# Side chains at the interface of a minibinder and a HAD family hydrolase

The starting design is a 63-residue, three-helix minibinder that lays its first helix against a HAD family hydrolase from Pseudomonadota, with the other two helices adding contacts. All structures and binding changes here are computed from predicted interfaces, not measured.

Target sequence: MLNVQAVIFDMDGVLIDSEPLYMEQEQRSYARYGVTLDPTELSKFVGTTQRYMWSVIKQDYALSESLEALMAQHQAQLLSRLDKEPLSAMPGVSALLTLLNNAGIPCAVASSSPRELVDIILRKTQLLTFFKTVVCGDDVTHSKPDPDIFLLAAKRLGIAPEQCLVIEDSHHGVTAAKAAAMRCVGYQNANSGQQNLSAADIRVDHHDQIKQWLCGQ

Starting binder sequence: MSLQSAFYFILMWFRKRKEENGGNEAADEKAFAKVDEALDAVFEKYGYSPEEQKATKAYFRAQ

Co-folded model of the target and the binder:
Amino acid sequence: MLNVQAVIFDMDGVLIDSEPLYMEQEQRSYARYGVTLDPTELSKFVGTTQRYMWSVIKQDYALSESLEALMAQHQAQLLSRLDKEPLSAMPGVSALLTLLNNAGIPCAVASSSPRELVDIILRKTQLLTFFKTVVCGDDVTHSKPDPDIFLLAAKRLGIAPEQCLVIEDSHHGVTAAKAAAMRCVGYQNANSGQQNLSAADIRVDHHDQIKQWLCGQ
Amino acid sequence: MSLQSAFYFILMWFRKRKEENGGNEAADEKAFAKVDEALDAVFEKYGYSPEEQKATKAYFRAQ
Repeated sequence: MLNVQAVIFDMDGVLIDSEPLYMEQEQRSYARYGVTLDPTELSKFVGTTQRYMWSVIKQDYALSESLEALMAQHQAQLLSRLDKEPLSAMPGVSALLTLLNNAGIPCAVASSSPRELVDIILRKTQLLTFFKTVVCGDDVTHSKPDPDIFLLAAKRLGIAPEQCLVIEDSHHGVTAAKAAAMRCVGYQNANSGQQNLSAADIRVDHHDQIKQWLCGQ
Repeated sequence: MSLQSAFYFILMWFRKRKEENGGNEAADEKAFAKVDEALDAVFEKYGYSPEEQKATKAYFRAQ
């Protein structure tokens, strides 16, 4: 191993290809109220909260439901769908985690998602048992690109940041990992769009390449 | 809504419109214009450089 003592995984776009599922569910939630957004309308919500988005949709489409009901309905439908439908881990993830476990290298999850969502995904993909600790968005005050989520994961693992490897698919995630003084693999997921992964120590498009890199190939 | 979710939505919307257009160039250009408008809003919000903007638009047009 390339002197790596711990591996910290982002969840969305790394462990599971979740963006298609999240966006499809958002579209279903909008459609429940007769709402269909085009790209220009949707772009207004980039970098905003679910609360802001639903408040605007409620106003613009004169929806009678309370803001709280709209948000609760969406969350309930997303969680119900995740619980009912089969979920598969990203190709090569289980093999990589098995290799790390056999080498005695602890693994963690560091996800911006809420704990309830993370818990369901890790159980449904059968990945939960590979991780010594799971850090969720609820556990930190500042989200990526702030390094706190990765620093907390390293602290819970008992491993110095400089001995950690982060696997990320996003510009903000790579920025957070480097700000935490960690090495970082930039995982190129087509469903994450054109992310700037240039600050990552290597870039890959399959987890087998991470396994090869760690083994000195 | 995250940047990744926005890009995924724009990509899937564009692919669906191209399929529905059936090779109609005028309809495809209308879809491209909608995508460019949405991407410009993202670029402004996230501070994309001119080079990043050009590369991103080229990526979407190649889909």

The binder's Met1 hydrogen-bonds to the target backbone around Gly47, and its Tyr8 and Phe9 both lean on the target's Met23. Helix 2 runs past target residues Asp38 to Val46, while helix 3 reaches the target loop bearing Gln194. Every replacement is made in the binder and judged against the baseline, the best design so far.

## Trial 1

Problem: Phe7, in helix 1, rests on the target's Gly193. What does F7E do?

Solution: Computed binding goes down, and Phe7 stays. The variant cannot be placed reliably on the target. A flat ring probably suits the exposed backbone at glycine better than a charged group that prefers water.

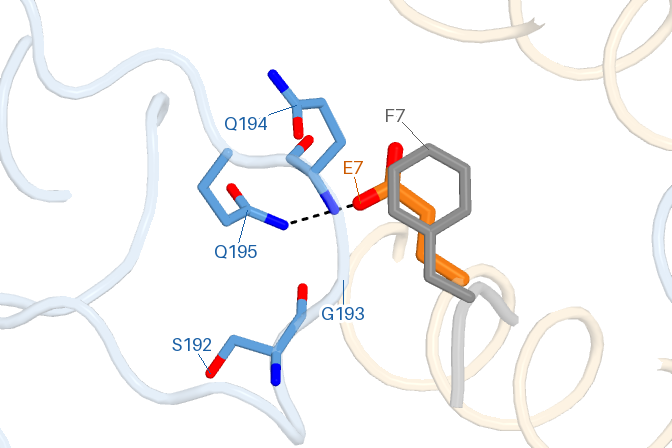
F7E near target Gly193 and Gln194, with the old side chain gray, the new one orange and target residues blue. Here and below, any dashes link polar atoms that lie close in one sampled model; a bond that most other predictions lack is treated as absent in the text.

## Trial 2

Problem: Tyr8, in helix 1, touches the target's Glu19, Pro20, Met23 and Asn191. Does removing its hydroxyl with Y8F matter?

Solution: The variant ranks about the same, so the baseline stands. Phe8 meets the same partners, suggesting that the ring does the packing.

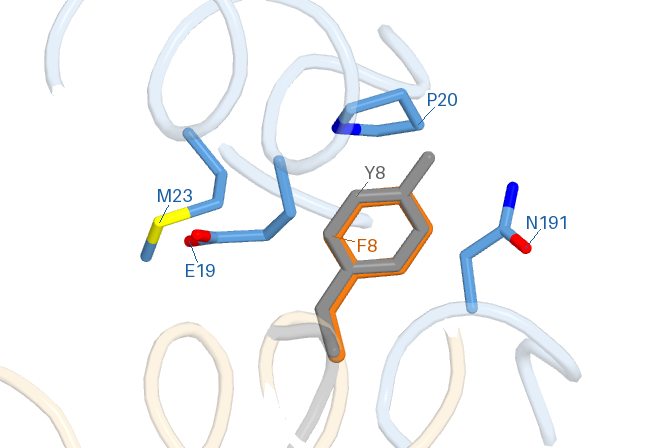
Y8F among target Glu19, Pro20, Met23 and Asn191.

## Trial 3

Problem: Val42, in helix 2, only grazes the target's Val46. How does V42K fare?

Solution: It ranks worse and is dropped. No dependable pose emerges, but a long, charged lysine may fit poorly where a compact, nonpolar residue sat.

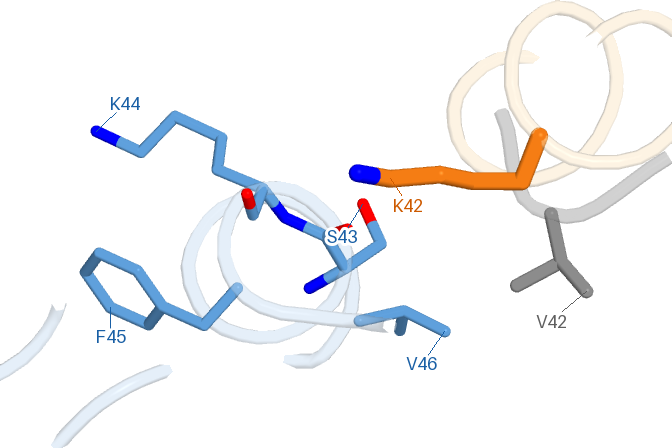
V42K laid onto the earlier design's pose, near target Ser43, Lys44, Phe45 and Val46.

## Trial 4

Problem: In helix 1, Ser5 hydrogen-bonds to the target's Glu19, while Arg17 has no lasting target contact. What follows from S5Y/R17K?

Solution: The pair outperforms in silico and becomes the baseline. Tyr5 lies against target Tyr22, Met23 and Glu26, hydrogen-bonding to the last. Binder Leu3 gains contact with target Val46, while binder Tyr8 loses target Glu19 and binder Glu52 loses its bond to target Asn196. This trial alone cannot assign credit to either replacement.

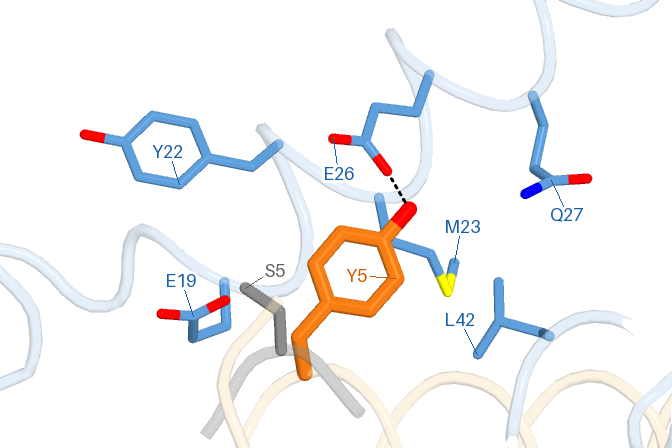
S5Y near target Glu19, Tyr22, Met23 and Glu26.

## Trial 5

Problem: Tyr8 now touches target Pro20, Met23 and Asn191, and neighboring Phe9 spans target Met23, Gln27, Asp38, Pro39 and Leu42. What about Y8D/F9I?

Solution: This is a poorer predicted binder and is set aside. Asp8 has no stable partner, Ile9 reaches only Gln27 and Leu42, and binder Met1 loses target Phe45. The smaller side chains apparently cannot cover the surface that the rings did.

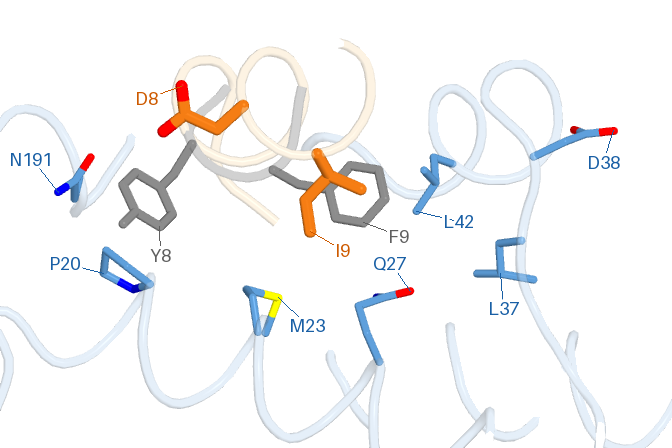
Y8D/F9I near target Pro20, Met23, Gln27, Leu42 and Asn191.

## Trial 6

Problem: In helix 1, Gln4 touches target Glu19 and Ser192 and hydrogen-bonds to Asp169, while Trp13 covers target Asp38 and Pro39. How does Q4H/W13V compare?

Solution: It ranks far worse and is discarded, with no trustworthy placement. Histidine may lack glutamine's flexible polar reach, or valine may leave Pro39 uncovered; the effects cannot be separated.

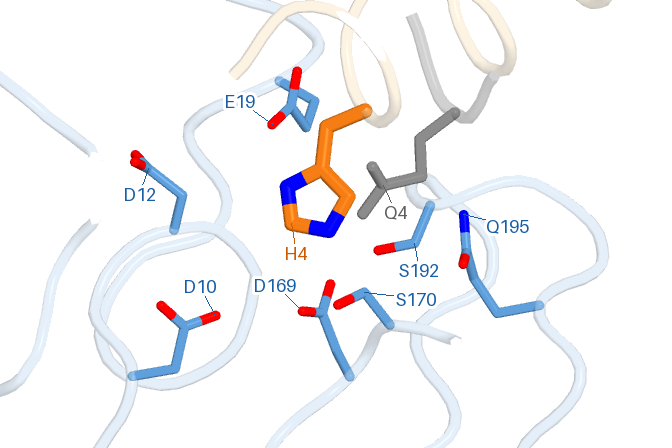
Q4H near target Glu19, Asp169, Ser170 and Ser192.

## Trial 7

Problem: Phe9 sits against the target's Met23 and Leu42, and Lys45 in helix 2 hydrogen-bonds to the backbone of target Val46. What does F9M/K45Y bring?

Solution: The variant underperforms in silico, leaving the baseline in place. Its pose is uncertain, but losing either the rigid ring or lysine's flexible hydrogen-bond donor could be responsible.

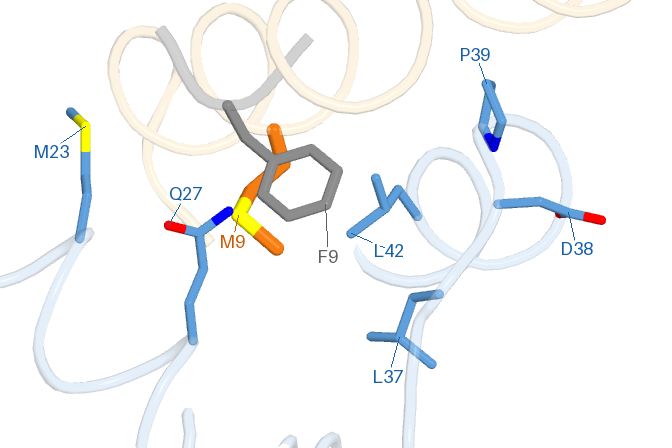
F9M near target Met23, Gln27, Pro39 and Leu42.

## Trial 8

Problem: Met1, at the binder's tip, nestles against target Leu42, Phe45 and Met53, and loop residue Tyr48 brushes target Gln194. Where does M1F/Y48I rank?

Solution: It ranks worse and is not kept. Phe1 retains the backbone bonds to target Gly47 and Thr48 but trades Met53 for Val46, while Ile48 has no persistent target contact. Flexible methionine may fit this hollow better, though either replacement could be at fault.

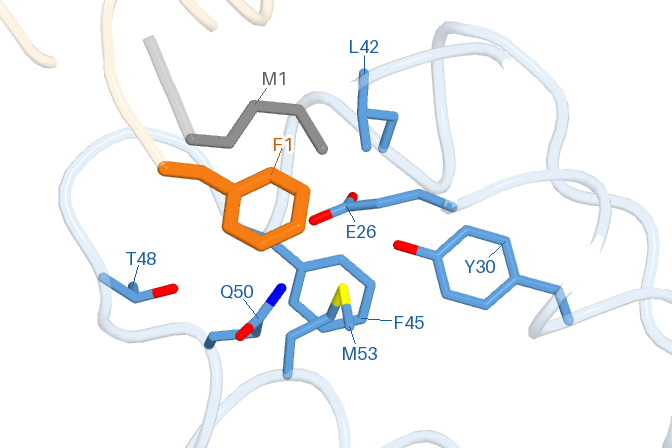
M1F near target Leu42, Phe45, Thr48 and Met53.

## Trial 9

Problem: With Phe9 on the target patch around Met23 and Pro39, and Tyr48 skimming target Gln194, what does F9P/Y48R do?

Solution: Computed binding goes down, and the baseline holds. Pro9 touches only Met23 and Leu42, and Arg48 still just skims Gln194. Binder Val42 and Tyr46 gain contacts with target Val46, but Met1 loses target Leu42, Phe45 and its bond to Thr48. Proline, lacking a backbone hydrogen-bond donor, may distort helix 1.

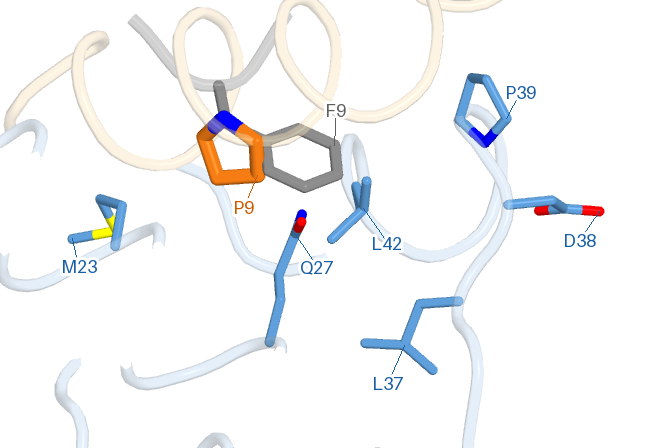
F9P near target Met23, Gln27, Pro39 and Leu42.

## Trial 10

Problem: Asp36, in helix 2, makes no regular contact with the target. Does D36S change anything?

Solution: Computed binding is essentially level, so the baseline keeps Asp36. Ser36 also stays clear of the target, which probably explains why the lost charge matters little.

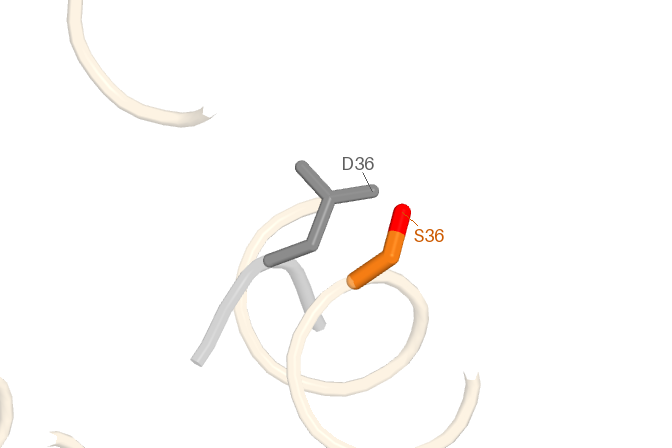
D36S, with no target residue close enough to be drawn.

## Trial 11

Problem: Tyr5 contacts target Tyr22, Met23 and Glu26, and Ala38 in helix 2 sits against target Pro39. What comes of Y5H/A38N?

Solution: The result is a far poorer predicted binder and is rejected. Without a reliable pose the cause is unclear. Asparagine may crowd a gap suited to alanine, or histidine may match its surroundings poorly.

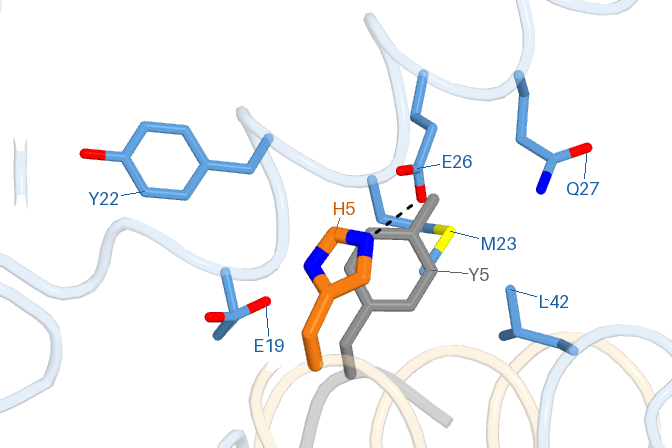
Y5H near target Glu19, Tyr22, Met23 and Glu26.

## Trial 12

Problem: Tyr5 still lies on target Tyr22 and Met23 and bonds to Glu26. What happens when Y5S restores serine?

Solution: The design ranks better and becomes the baseline. Ser5 bonds to target Glu19 again, binder Tyr8 regains Glu19, and binder Glu52 recovers target Asn196, so the small polar residue seems to suit the wider interface. Only R17K now differs from the start, which points to it as the source of trial 4's gain, although no contact explains why.

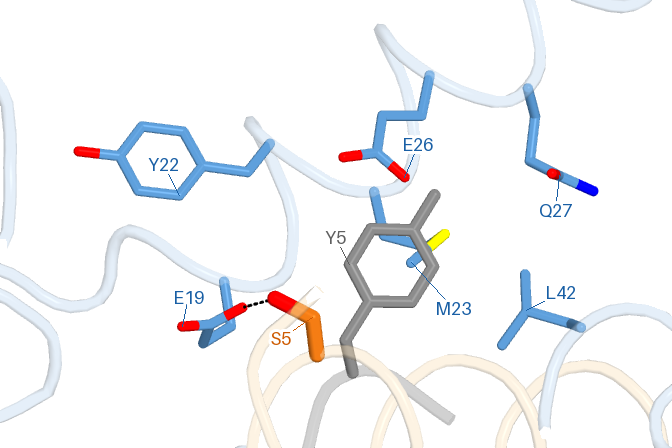
Y5S near target Glu19, Tyr22, Met23 and Glu26.

## Trial 13

Problem: Phe7 lies over target Gly193 and Gln194, and Trp13 over target Pro39. How does F7L/W13Y perform?

Solution: It underperforms by a wide margin in silico and is dropped. No convincing pose is found. Both replacements are chemically mild, which suggests that shape or size matters at one or both sites.

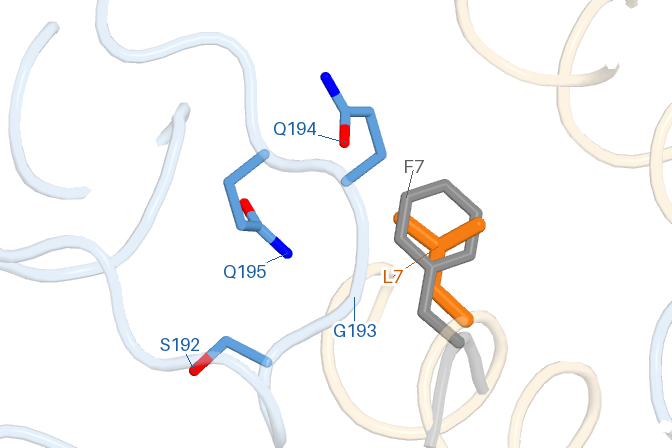
F7L near target Ser192, Gly193, Gln194 and Gln195.

## Trial 14

Problem: Ala41 in helix 2 just reaches target Ser43, and Tyr59 in helix 3 leans on target Gln194. What is the effect of A41I/Y59W?

Solution: Computed binding goes up, and both replacements carry forward. Ile41 contacts target Thr40, Ser43 and Lys44, while Trp59 covers target Gly193 and Gln194 and hydrogen-bonds to the latter. Binder Lys34 gains target Pro39, and binder Ala38 and Lys45 form hydrogen bonds to target Ser43 and Lys44, respectively. The larger side chains plausibly fill spare room, though their separate shares are unknown.

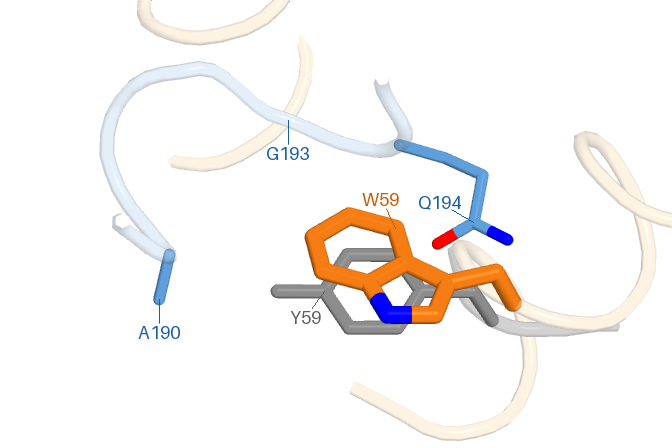
Y59W near target Ala190, Gly193 and Gln194.

## Trial 15

Problem: Ala6, in helix 1, touches target Val46, and Asp36 remains off the interface. How does A6V/D36S turn out?

Solution: It is a better predicted binder, and both replacements are kept. Val6 reaches target Ser43 as well as Val46, Ser36 stays out of contact, and binder Lys45 loses its bond to target Lys44. Because D36S alone was neutral on an earlier baseline, valine's added nonpolar bulk is the likelier cause.

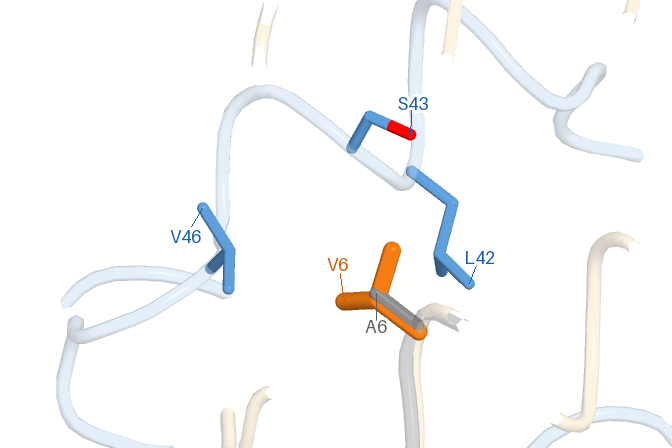
A6V near target Leu42, Ser43 and Val46.

## What this target wants from a binder

The best design overall carries A6V/R17K/D36S/A41I/Y59W. It ranks far better than the start, and its interface is predicted with confidence.

Final binder sequence: MSLQSVFYFILMWFRKKKEENGGNEAADEKAFAKVSEALDIVFEKYGYSPEEQKATKAWFRAQ

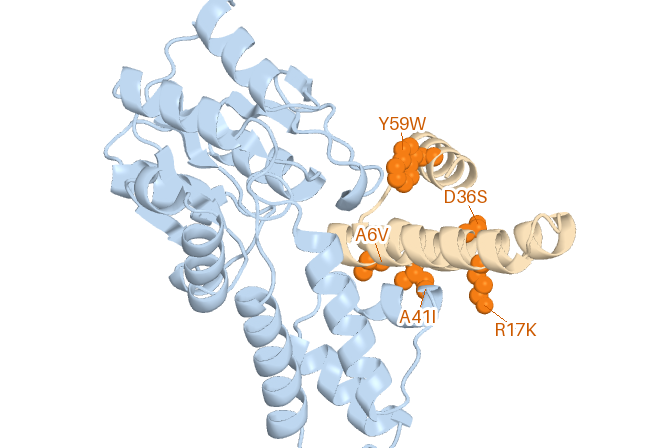
The final complex, with the target pale blue, the binder pale orange and side chains that differ from the start as orange spheres.

The predictions favor an interface carried by helix 1, with aromatic rings at binder position 7 against target Gly193, at 8 against Pro20 and Met23, and at 9 across Met23, Pro39 and Leu42. Tyrosine and phenylalanine serve about equally at 8. Position 5 favors a small serine that bonds to target Glu19, and position 6 appears to favor valine beside target Val46.

On the flanking helices, the bulkier Ile41 and Trp59 are favored as a pair. Lys17 is preferred despite having no lasting target contact. Binder Met1, Gln4, Trp13, Ala38 and Lys45 are sensible to retain, though each was replaced only alongside another residue.

The predictions argue against glutamate at 7 and lysine at 42 and, on the evidence of paired replacements, against giving up the rings of helix 1 or placing proline within it.